# Substitutions in a minibinder against a helix-turn-helix protein

A lone tryptophan, the only one in this helix-turn-helix protein, sits on a helix among phenylalanines and other nonpolar residues. Together with helices near the start of the target chain, it forms the site for a 67-residue minibinder.

Target sequence: MDTYLQAGLDALGDATRMAIFQKLANGPMAVHELAETSPVSRPAVSQHLRVLKDAGLVTDRKTGTRRLYQLDPEGVARLRAHFDQVWDKAMSAFQAAASQKISPQKGKEKHGKHRRTSRRQ

Starting binder: DKRRKKRLASYARAYIFLAAMITGVDVDTITEVAKTGKVVVLSDTRTTIPVNAAARIARSLLEELEQ

Folding the sequences together gives this model.
């Protein structure tokens, strides 16, 4: 697991930071907007945003007198790529098991064939 | 050490939280799957697979904490 992925997973392992991340998925927001929908104080929201930014998951920009935070597309892409890989491996394993256990074609069952020390049952 | 264990716990939670966000399945359901290790079958494979995959990874990380 590379350093950026580790930092992202660590950052999102907090329910409050995950909630902030989800809100930003709907569009850019300022700290006070995030704090209005969060159970934690405005300084705590700012601190959580710092953690997310340091992990590469959010970025910010100044727009006039406001500072808006948004998801960082590159950080999100790294998480998505990781989870796509995890899901693909799980999908393949699930479909292989279902085909072997549900299919009436027991001869295609790979689990039983290569442990041929015994067919004693 | 304690820093590594805190990081592993955070990773386990992150997998559960992200699966909940993607599938709409509540966090408590996915957490229970991770704690019990029992595969659940939900109404849709697009929901079932991410839930069980994330729970399995989280369980593996949580078991590593016991070392």

All structures and outcomes here are computed, so experiments might show something different. Each round makes a substitution in the template, the best binder so far.

## Round 1: M21T

Binder M21, in helix 1, lies against target M18, F21 and Q22. With threonine in its place, the design ranks lower. No reliable pose emerges, so contacts cannot explain the result, although threonine may be too short to cover this patch.

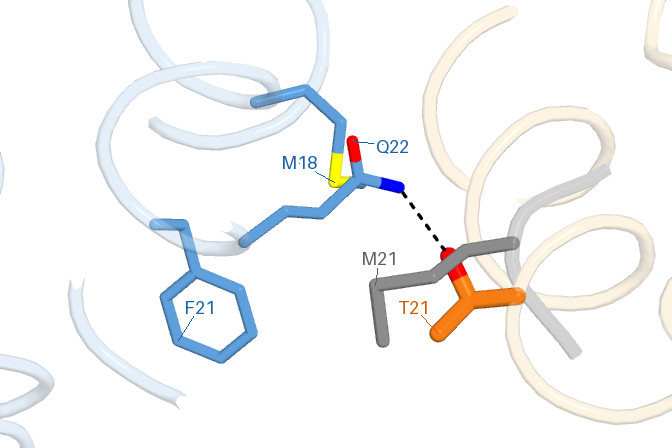
M21T near target M18, F21 and Q22, with the old side chain gray, the new one orange and target residues blue. The close-ups each come from a single predicted structure, whose polar contacts are dashed; a bond that most other predictions lack is treated as absent in the text.

## Round 2: Y11H

Histidine replaces binder Y11, a helix 1 residue touching target Q6, L9 and D10. Predicted binding is about the same, and the template stays. H11 keeps those neighbors and hydrogen bonds to D10 and the Q6 backbone, while binder S10 loses its bond to D10. The gains and the loss may cancel.

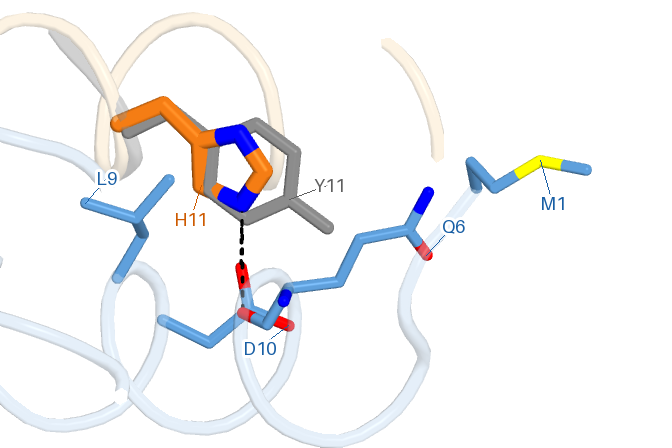
Y11H beside target M1, Q6, L9 and D10.

## Round 3: I22D

Binder I22, in helix 1, rests against target W87. Aspartate here weakens predicted binding. Its placement is too uncertain to assign contacts, but a charge beside a nonpolar ring plausibly carries a cost.

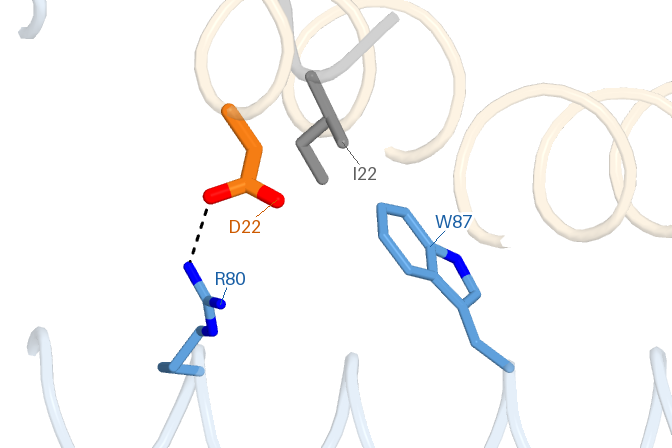
I22D with target R80 and W87.

## Round 4: P50M

In helix 3, binder P50 also touches target W87. Changing it to methionine makes the design rank far higher, and this becomes the template. M50 reaches target F83 as well as W87. A long, flexible side chain probably fits this aromatic surface better, and removing proline may also steady the helix.

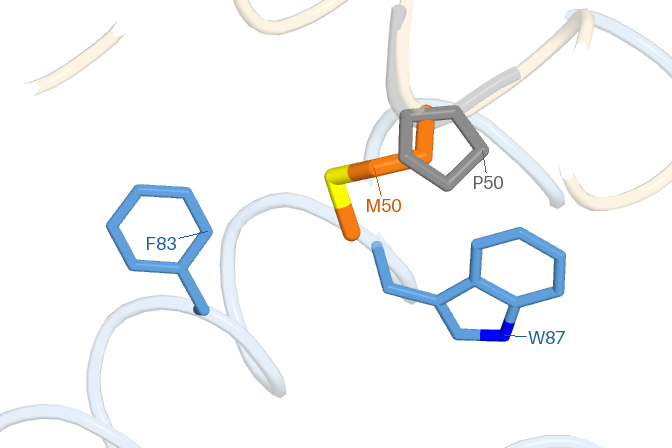
P50M with target F83 and W87, the old binder superimposed on the new pose.

## Round 5: R46E

Binder R46, in helix 3, leans on target W87 in the current template. Reversing its charge with glutamate gives weaker predicted binding. E46 still touches W87, so the contacts leave the difference unexplained.

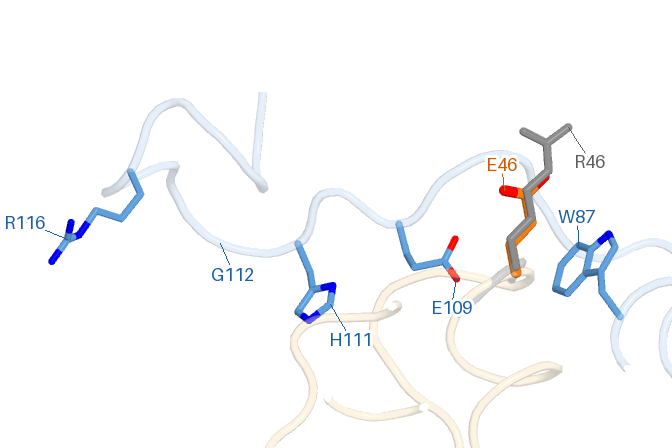
R46E with target W87, E109, H111, G112 and R116.

## Round 6: F17R

The ring of binder F17, in helix 1, covers target G13, D14, A15 and M18. The arginine variant ranks far lower. R17 retains only A15 and M18, and binder M21 loses contact with target M18, although binder S10 gains a hydrogen bond to the target D10 backbone. A flat, nonpolar ring seems to suit this surface better than a charged chain.

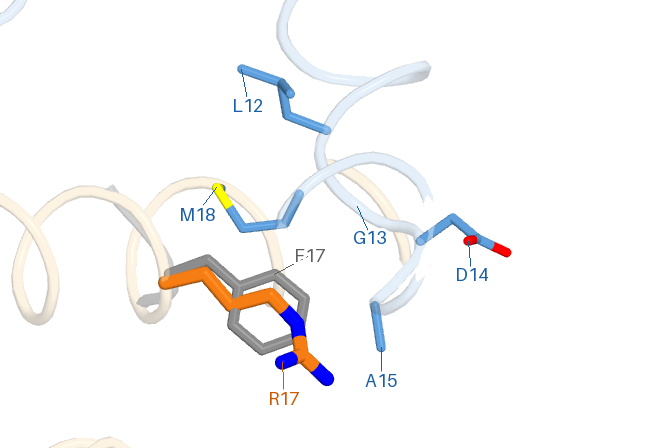
F17R against target L12, G13, D14, A15 and M18.

## Round 7: M21I

Isoleucine takes the place of binder M21, which spans target M18, F21 and Q22. Predicted binding is much weaker. I21 meets M18 and Q22 but misses F21. Isoleucine and threonine both branch close to the backbone, suggesting that methionine's unbranched reach matters beyond hydrophobicity alone.

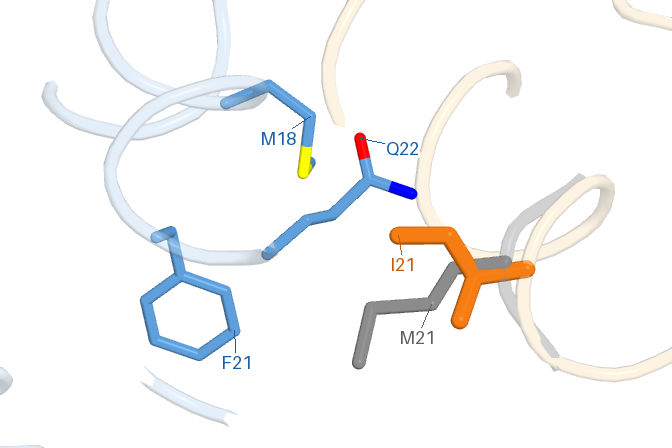
M21I beside target M18, F21 and Q22.

## Round 8: I22W

Binder I22, which now contacts target F83, becomes tryptophan. The design ranks higher, and the template becomes P50M+I22W. W22 spreads across target L79, R80, F83 and W87. Elsewhere, binder L18 reaches target L79, binder R46 meets target M91, and the binder M50 backbone hydrogen bonds to W87. The large ring probably fills spare room and helps seat both helices.

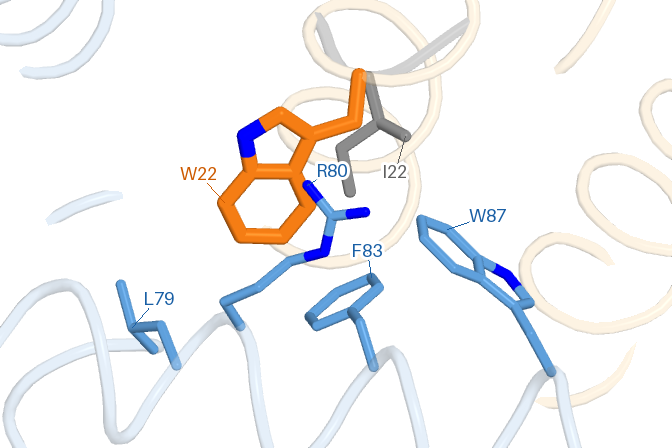
I22W among target L79, R80, F83 and W87.

## Round 9: A54E

Binder A54, in helix 3, has no persistent contact with the target. Glutamate at this position ranks far lower. E54 touches target F83 and hydrogen bonds to W87, but the bond between W87 and the binder M50 backbone disappears. Fitting a larger, charged group beside these rings likely costs more than the new bond returns.

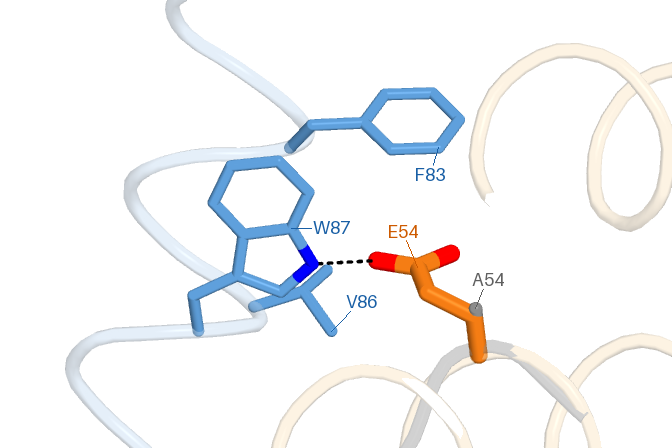
A54E near target F83, V86 and W87.

## Round 10: W22R

Arginine replaces binder W22, which lies across target L79, R80, F83 and W87. Predicted binding weakens. R22 only grazes target D84, and both the binder R46 contact with target M91 and the binder M50 backbone bond to W87 are lost. Length apparently cannot replace a broad nonpolar face.

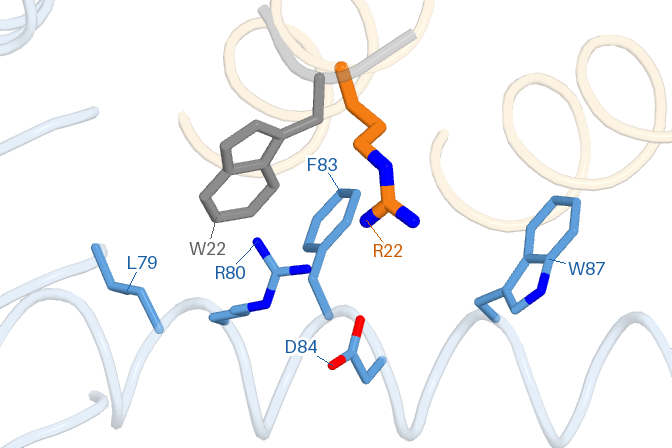
W22R with target L79, R80, F83, D84 and W87.

## Round 11: A54S

Serine adds a hydroxyl to binder A54, which still lacks a stable partner on the target. Predicted binding is stronger, making P50M+I22W+A54S the template. S54 hydrogen bonds to target W87 while the binder M50 backbone bond survives, and binder Y11 picks up target M1. Unlike glutamate, serine is small and neutral, which may let it add a bond without disturbing its neighbors.

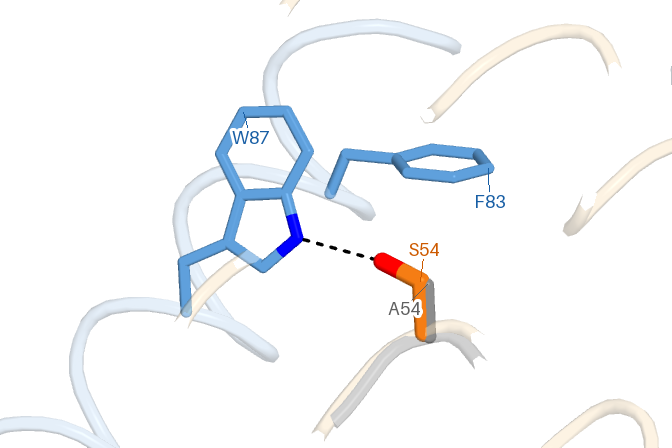
A54S beside target F83 and W87.

## Round 12: M50V

Binder M50 now presses against target W87 and bonds to it through the backbone. Shortened to valine, it yields a design that ranks lower. V50 still touches W87, but the hydrogen bond is gone, as is the contact of binder R46 with target M91. The short, branched side chain may shift how helix 3 sits.

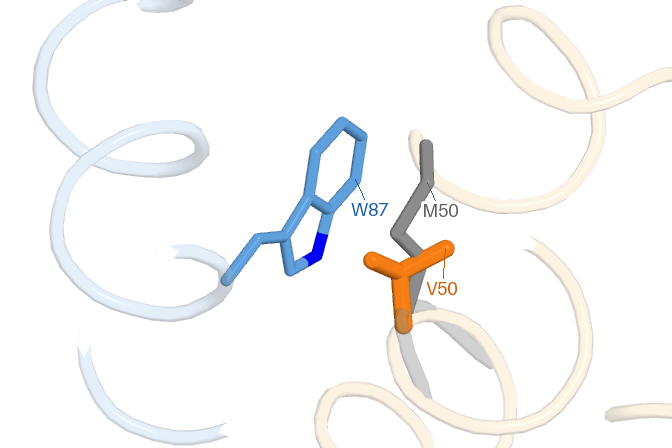
M50V next to target W87.

## Round 13: M50R

The same binder methionine, with its packing and backbone bond to target W87, is changed to arginine. The ranking is essentially unchanged, so M50 stays. R50 preserves both interactions, though it brings a positive charge near target R80. Set beside proline and valine, this suggests that a long, helix-friendly side chain is what counts here.

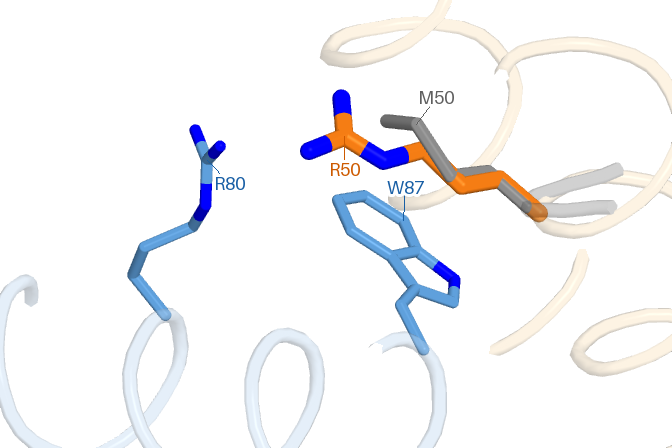
M50R with target R80 and W87.

## Round 14: L18F

Binder L18, in helix 1, nestles among target L12, M18, L79 and F83. Phenylalanine makes predicted binding far weaker. F18 contacts only F83 and W87. Binder A14 also loses target L12, and binder W22 loses target L79 and F83. The ring is probably too bulky for the space that leucine fills, and displaces its neighbors.

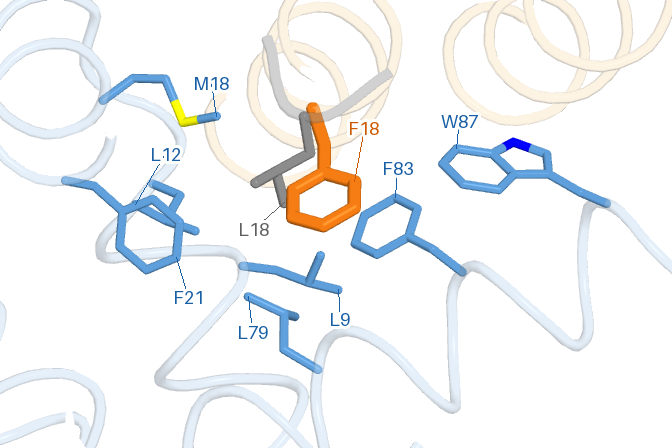
L18F among target L9, L12, M18, F21, L79, F83 and W87.

## Round 15: Y11I

Binder Y11, now touching target M1, Q6, L9 and D10, becomes isoleucine. The variant ranks about level with the template, which is kept. I11 holds only L9 and D10, but binder Y15 takes up M1 and binder S10 bonds to the D10 backbone. As with histidine, small rearrangements appear to balance out.

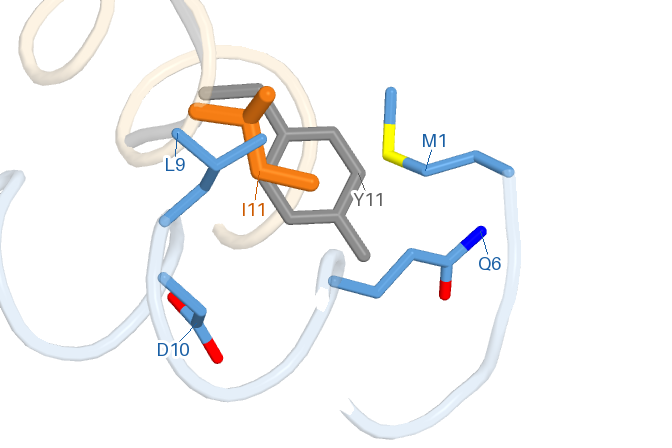
Y11I beside target M1, Q6, L9 and D10.

## Round 16: Y15N

In helix 1, binder Y15 sits against target L9, H82 and F83 and hydrogen bonds to H82. With asparagine, the design ranks much lower. N15 still bonds to H82 and touches F83, yet the packing against L9 and H82 is gone. Much of tyrosine's value therefore seems to lie in its ring.

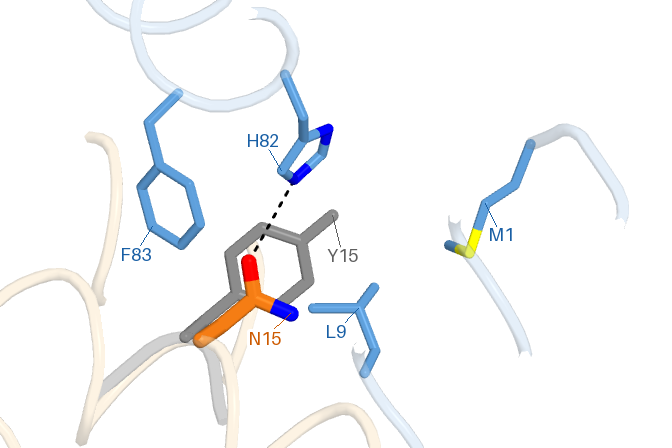
Y15N with target M1, L9, H82 and F83.

## Round 17: W22R

Arginine again replaces binder W22 over target L79, R80, F83 and W87, this time in a template carrying S54. Predicted binding is weaker here too. R22 finds no lasting partner, and the binder M50 backbone bond to W87 is lost. The serine apparently does not make the large ring dispensable.

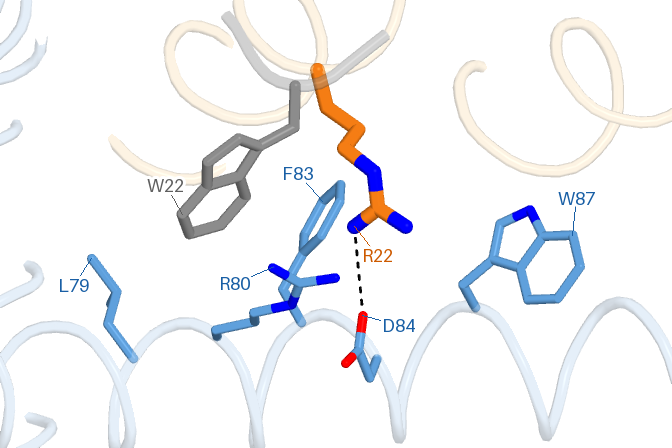
W22R near target L79, R80, F83, D84 and W87.

## The design with I22W+P50M+A54S

The best design overall carries I22W+P50M+A54S. It ranks far higher than the starting binder, and its interface is predicted with confidence.

Final binder: DKRRKKRLASYARAYIFLAAMWTGVDVDTITEVAKTGKVVVLSDTRTTIMVNASARIARSLLEELEQ

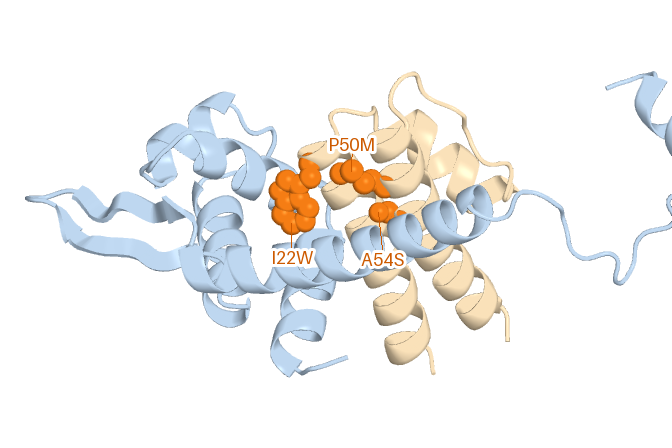
The whole final complex, with the target pale blue, the binder pale orange and side chains that differ from the start as orange spheres.

## What the target wants from a binder

On binder helix 1, the predictions favor closely fitted, largely nonpolar side chains. Aromatic rings suit position 15, against target L9, H82 and F83, and position 17, over target G13 to A15 and M18. Leucine fits at 18, methionine at 21 reaches target F21, and tryptophan at 22 spans target L79, R80, F83 and W87. Position 11 is more forgiving, accepting histidine or isoleucine.

On helix 3, the favored residues gather around target W87: a long, flexible side chain at 50, whose backbone bonds to the tryptophan, and a small, neutral hydroxyl at 54. Arginine is preferred to glutamate at 46. Binder T45, I49 and I57 extend the interface over target V86, A90, M91 and F94, but their preferences are untested.

The predictions disfavor acidic residues near target W87 (binder positions 22, 46 and 54), arginine in place of the rings at 17 and 22, and asparagine at 15. They also disfavor short, branched side chains at 21 and 50, proline at 50 and a bulky ring at 18. An added hydrogen bond appears to help predicted binding when the surrounding packing and bonds stay intact.